# Changing a minibinder against a DUF6966 domain-containing protein

The target was a DUF6966 domain-containing protein from Betaproteobacteria.

Target sequence: MMKTQETQATLTRMAELLRIGEINDWAIALESLGKEMAVDPNRASAKILAMYGGMGSLNDLILYRAGQPLTKENAELDALRAKLHALCHG

Starting binder: MITKEDLEEFEEIIEKAKKNPIENAKEFAEKAEKFIKLIKEDESLKELVENFGDSYDSLIEFLKKESTDIELLIRLIYRFMYLYLKVKEEIEKQ

Structure prediction before any mutation:
């Protein structure tokens, strides 16, 4: 489905950004969910939505290096985070 | 009506909290709350807080609870630093 492929592309790009910010555990988790999207998209989507909420969740991740936020990368991550939520919710 | 002095005040506590997150979390929360209020009262800046959709207010409420989760505290400090830099950039365009 086009929605599944778009979700996978979104997860892949988010994981790339997270690796730039050295948040590798989250990058690995999103990459794994991208693979699961191909096998069981409804279950993968539910797992993704569960990552949006509470402190310590996907919502509070921030990319920084050498004591400074990575401004362009955070702007892209913000947009992708909103897009991913919309793809999985609806 | 956010001033250069308001920006300097928040920058100062950001740098302290980066070095000692647990010790400075309460003061950081108080200064961040003041900073958010000043942004919301400024017609040229208020969209910067609203564009993400939630929730610097929720983050402030968490910071007031005095967490010992240093990784989460650092993440939150950098989220407010990111907001600070966007505000500073916007003011400098004016």
């Amino acid at each position: 489905m086009m929605k599944t492929q778009e979700t996978q592309a979104t997860l892949t790009r988010m994981a790339e950004l997270l690796r730039i910010g050295e948040i590798n555990d989250w990058a690995i988790a999103l990459e794994s969910l991208g693979k699961e999207m191909a096998v069981d998209p409804n279950r993968a989507s539910a797992k993704i939505l569960a990552m949006y909420g509470g402190m310590g969740s996907l919502n509070d991740l921030i990319l920084y290096r050498a004591g400074q936020p990575l401004t362009k990368e955070n702007a892209e991550l913000d947009a992708l985070r909103a897009k991913l939520h919309a793809l999985c919710h609806g | 009506m956010i001033t250069k002095e308001d920006l300097e005040e928040f920058e100062e506590i950001i740098e302290k909290a980066k070095k000692n997150p647990i010790e400075n979390a309460k003061e950081f929360a108080e200064k961040a709350e003041k900073f958010i209020k000043l942004i919301k009262e400024d017609e040229s800046l208020k969209e910067l807080v609203e564009n993400f959709g939630d929730s610097y207010d929720s983050l402030i409420e968490f910071l007031k609870k005095e967490s010992t989760d240093i990784e989460l505290l650092i993440r939150l400090i950098y989220r407010f630093m990111y907001l600070y830099l966007k505000v500073k950039e916007e003011i400098e365009k004016q």

Every structure and binding outcome here came from prediction, not measurement.

## Variant 1: Y82F

For the binder carrying Y82F, predicted association was strongly disfavored relative to the starting sequence, which remained the working design. Tyr82, on the binder's fourth helix, had rested against the target's Ile62, Pro69, Thr71 and Asn74 and hydrogen-bonded to the backbone of Ala75. Phenylalanine keeps the ring but lacks the hydroxyl, so that bond probably mattered, although the variant could not be placed reliably on the target.

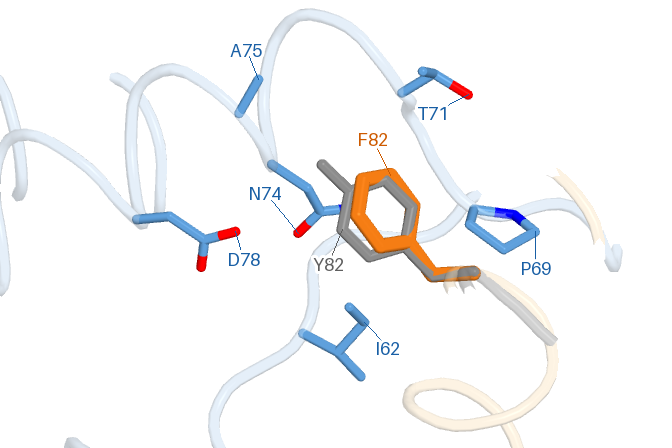
Y82F overlaid on the earlier pose, with the old side chain gray, the new one orange, and target residues including Ile62, Pro69 and Ala75 blue. These views use one predicted model apiece and draw its polar contacts as dashes; the text follows the consensus of the predictions, so the two can differ.

## Variant 2: R75I

Here was the deal with R75I: it was predicted to bind far worse. The binder's Arg75, also on helix 4, had formed a salt bridge with target Asp60 while lying against Leu61 and Ile62. No convincing complex emerged with isoleucine, which presumably lacked both the reach and the charge for this spot.

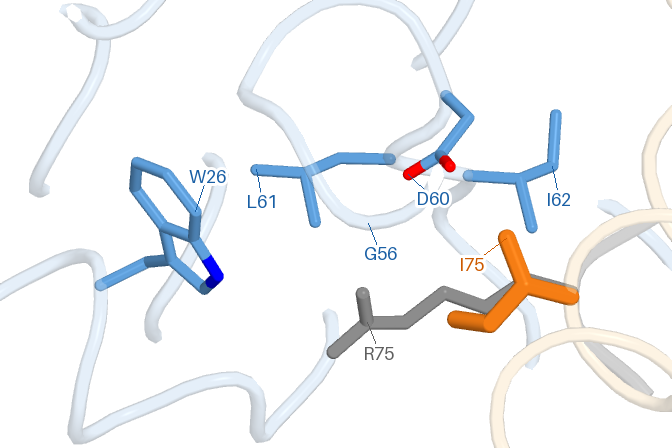
R75I superimposed on the earlier pose, near target Asp60, Leu61 and Ile62.

## Variant 3: Y82R

In two words, the prediction for Y82R was much worse. Arginine can donate hydrogen bonds, but its flexible, charged side chain was probably a poor substitute for the binder's tyrosine ring against target Ile62 and Pro69. Its own contacts were too uncertain to interpret.

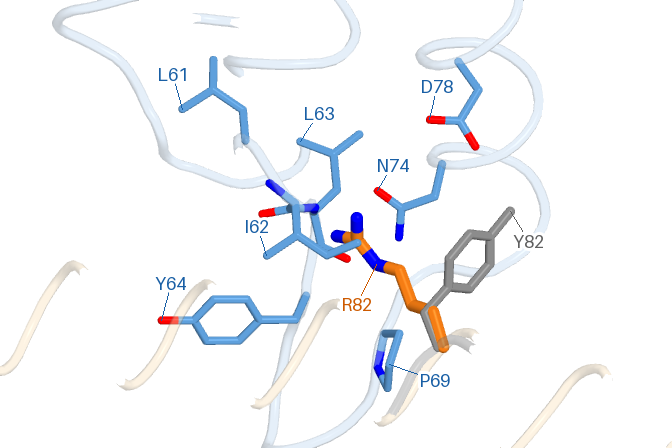
Y82R set on the earlier pose, beside target Ile62, Pro69, Asn74 and Asp78.

## Variant 4: K18L

Relative to the working design, K18L greatly weakened the modelled association. Lys18, on the binder's first helix, had touched target Gly67 and hydrogen-bonded to its backbone. A leucine side chain cannot make that bond, which may explain why the variant found no well-defined position on the target.

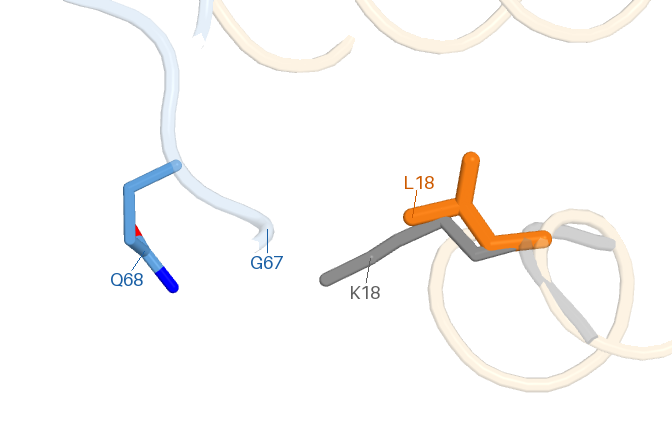
K18L overlaid on the earlier pose, next to target Gly67 and Gln68.

## Variant 5: Y82K

The computed effect of Y82K on binding was highly unfavorable. The tyrosine's contacts with target Ile62, Pro69 and Ala75 gave way to an uncertain arrangement. Taken with the phenylalanine and arginine results, this suggested that binder position 82 needed an aromatic ring and a hydroxyl together.

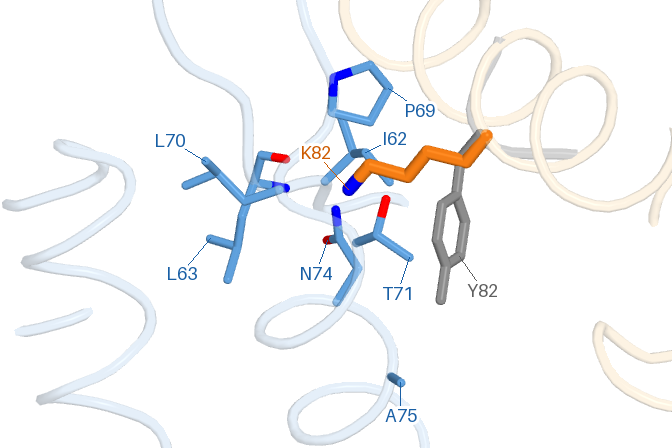
Y82K placed on the earlier pose, among target Ile62, Pro69, Asn74 and Ala75.

## Variant 6: F62M

If F62M were made, binding would be expected to suffer badly. Phe62, on the binder's third helix, had pressed against Met55 in a target loop, and the variant gave no dependable complex. Methionine is also hydrophobic, so the ring's broad, rigid face may have been what counted.

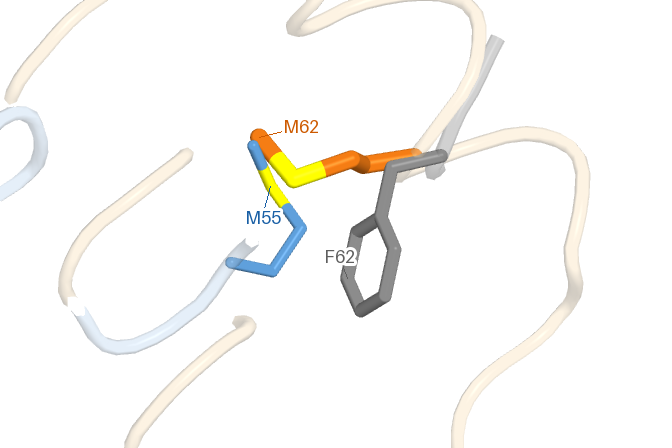
F62M superimposed on the earlier pose, with target Met55.

## Variant 7: L85Y

With L85Y, association was heavily disfavored in the prediction. The binder's Leu85, on helix 4, had made a nonpolar contact with target Pro69. Tyrosine may have been too bulky or too polar there, though the modelled complex was too uncertain to say which.

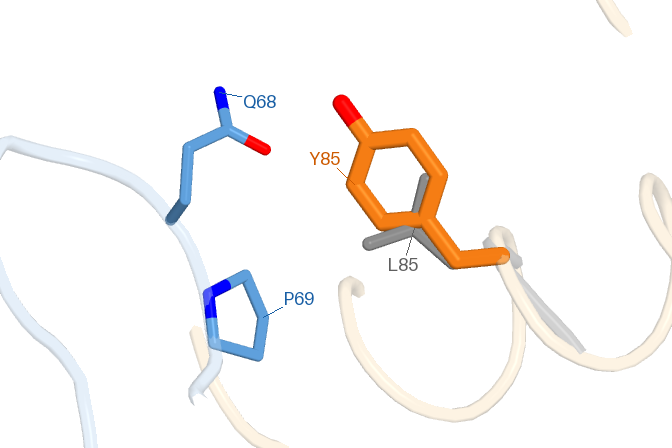
L85Y set on the earlier pose, beside target Gln68 and Pro69.

## Variant 8: I74A

The story with I74A was that predicted binding fell sharply, leaving the starting sequence as the working design. Ile74, on the binder's fourth helix, had only grazed target Tyr64, yet the alanine variant could not be positioned with confidence. So light a contact did not explain the drop; perhaps isoleucine also supported the binder's own fold.

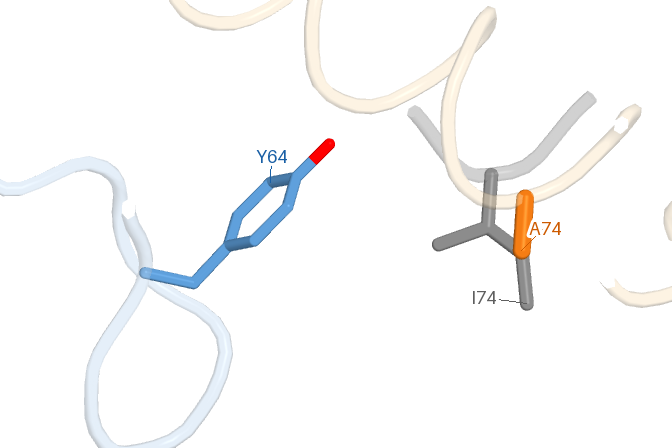
I74A in close-up, with target Tyr64.

## Variant 9: D54S

In a word, the prediction for D54S was better, and the change entered the working design. Asp54, on the binder's third helix, had made no consistent target contact, whereas serine brushed the target's Gly54, Met55 and Asn59. A small, neutral side chain may have been easier to accommodate than a negative charge near target Asp60.

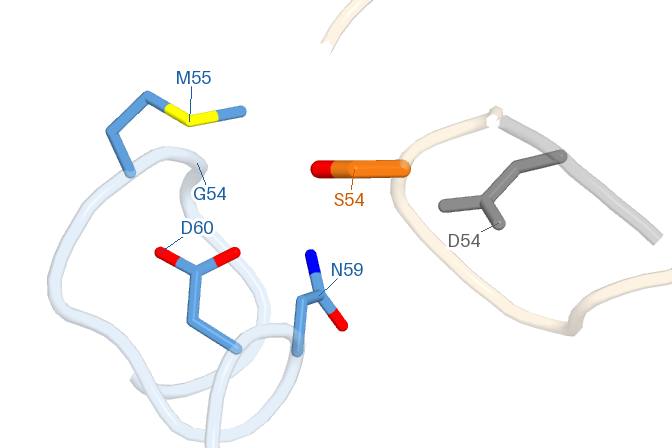
D54S with the old binder overlaid on the new pose, near target Gly54, Met55, Asn59 and Asp60.

## Variant 10: L72M

Compared with the new working design, L72M weakened the predicted association and was not kept. The binder's Leu72, on helix 4, had lightly touched target Met55, Gly56 and Asp60. Methionine settled more fully against Met55 alone, so leucine's branched shape may have suited the wider patch better.

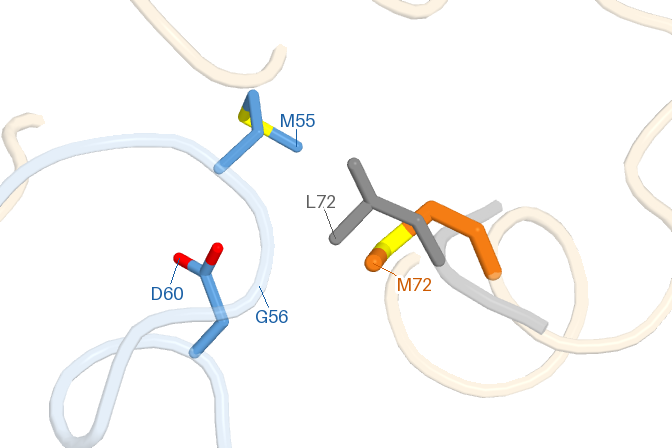
L72M beside target Met55, Gly56 and Asp60.

## Variant 11: M81L

M81L had a strongly unfavorable effect on computed binding. Both methionine and leucine sat against target Pro69 from the binder's fourth helix, so the contacts did not account for the difference.

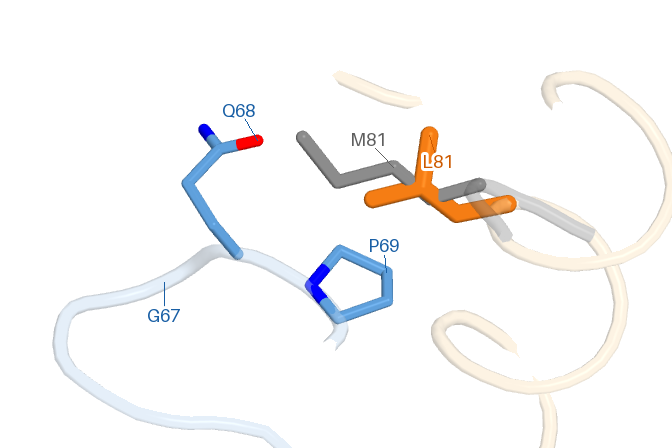
M81L next to target Gly67, Gln68 and Pro69.

## Variant 12: S67A

If S67A were made, binding would be expected to improve greatly, and this change joined D54S in the working design. Position 67 lay in a binder loop, where neither serine nor alanine made lasting contact with the target.

The differences appeared elsewhere. Binder Ser55 gained hydrogen bonds to target Asp60 and the backbone of Asn59, while binder Ser58 came against target Met55 and binder Leu59 lost that contact. Alanine may have altered the loop enough to reseat the neighboring third helix.

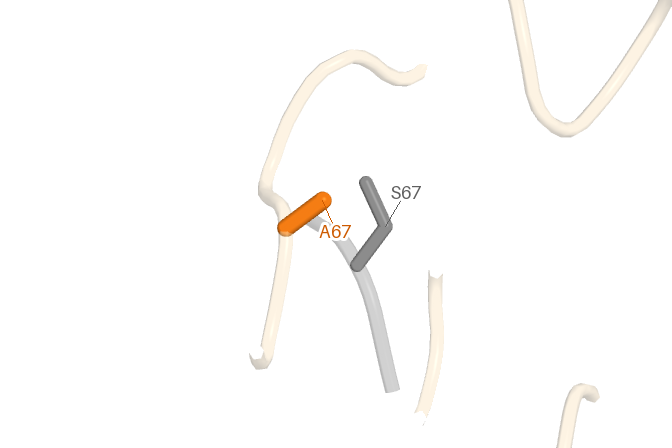
S67A with the old binder overlaid on the new pose, and no target residue near enough to show.

## Variant 13: S54D

For the binder carrying S54D, modelled association was strongly disfavored relative to the working design, so serine stayed. Binder Ser54 had skimmed target Asn59 and Asp60, while the restored aspartate held no regular contact.

The binder also lost Ser55's hydrogen bonds and Ser58's contact with target Met55. Its Leu59 and Leu76 now met Met55, and its Lys18 leaned on target Gly67, apparently without compensating. Repulsion from target Asp60 was a plausible cause, consistent with the earlier gain from D54S.

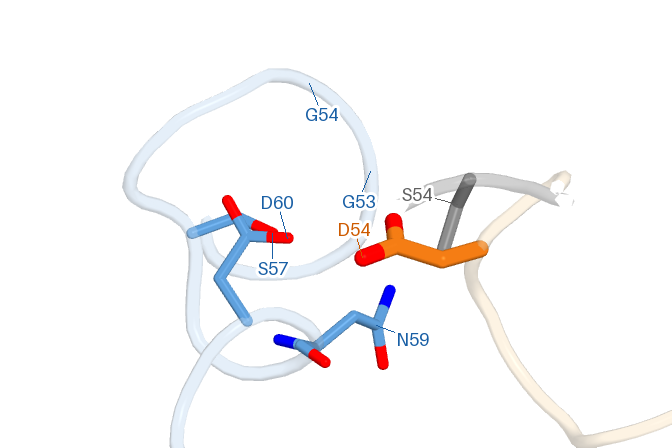
S54D near target Gly54, Ser57, Asn59 and Asp60.

## Variant 14: L76V

Here was the upshot of L76V: it was predicted to bind much worse. The binder's Leu76, on helix 4, had rested against target Asp60, and the valine variant yielded no trustworthy arrangement. Valine is shorter and less suited to helices, and either property could have contributed.

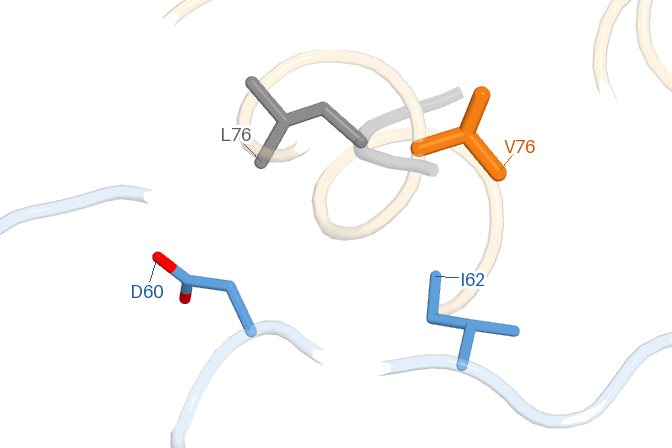
L76V beside target Asp60 and Ile62.

## Variant 15: M81Q

Summed up briefly, the prediction for M81Q was far worse. Glutamine preserved the binder's contact with target Pro69 and even added a hydrogen bond to Gln68, so the contacts alone offered no explanation. Since leucine also fared poorly, this position may have favored methionine's combination of nonpolar character and an unbranched, flexible shape.

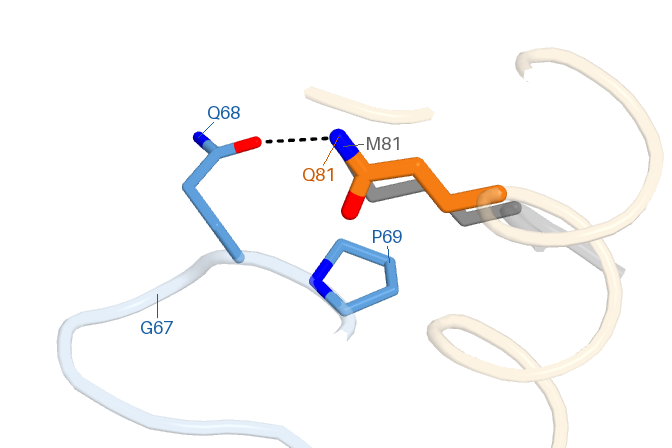
M81Q alongside target Gly67, Gln68 and Pro69.

## Variant 16: Y78H

Relative to the working design, Y78H severely weakened the computed association. Tyr78, on the binder's fourth helix, had spanned target Ile62, Tyr64, Gly67 and Pro69. Histidine's smaller, more polar ring probably could not cover the same surface, though its placement remained unresolved.

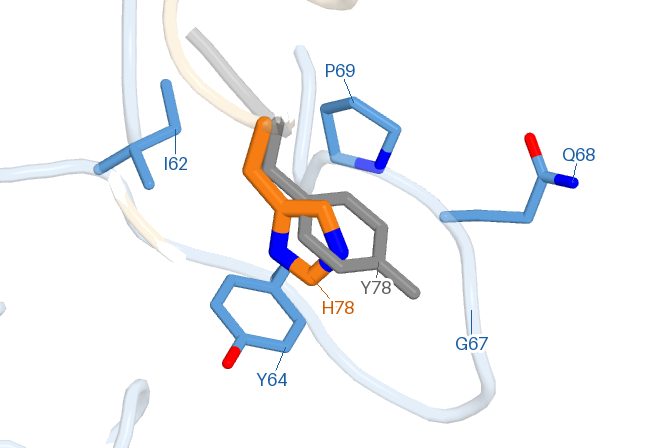
Y78H overlaid on the earlier pose, among target Ile62, Tyr64, Gly67 and Pro69.

## The final design

The best design by prediction carried D54S and S67A. It ranked far above the starting binder, and its interface was modelled with confidence.

Final binder: MITKEDLEEFEEIIEKAKKNPIENAKEFAEKAEKFIKLIKEDESLKELVENFGSSYDSLIEFLKKEATDIELLIRLIYRFMYLYLKVKEEIEKQ

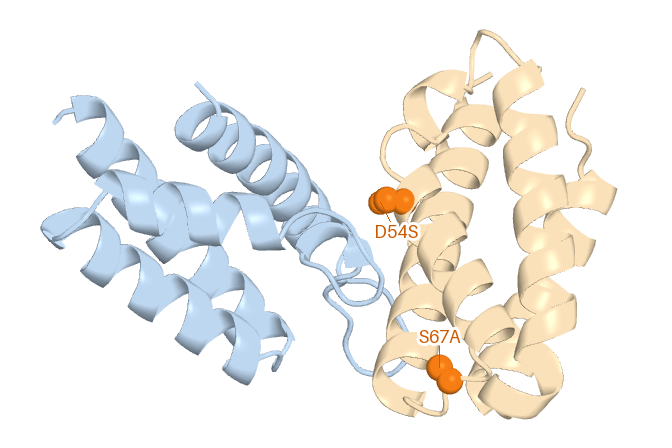
The final complex, with the target pale blue, the binder pale orange, and the side chains changed by D54S and S67A as orange spheres.

## What this target wants from a binder

The predictions favored a binder whose fourth helix lay along the target loop from Leu61 to Pro69. Binder Tyr78 supplied a broad ring, and Tyr82 combined ring packing with hydrogen bonds to target Asp78 and the Ala75 backbone. Against target Pro69, the preferred binder residues were a flexible Met81 and a compact Leu85. From helix 1, Lys18 added a hydrogen bond to the backbone of target Gly67.

Around target Met55 through Ile62, the models favored an aromatic Phe62, leucines at 72 and 76, and a long Arg75 on the binder. Arg75 kept its packing but not its salt bridge in the final complex, so its value may have extended beyond charge. Binder Arg79 hydrogen-bonded to the backbone of target Asn59 and Leu61, though no variant tested it.

The predicted gains came from a small, neutral serine at binder position 54 and an alanine in the loop at 67. With both present, binder Ser55 and Ser58 hydrogen-bonded to target Asp60. The predictions argued against aspartate at binder position 54, against replacing the interface's aromatic residues or shortening Ile74 and Leu76, and against treating leucine and methionine as interchangeable.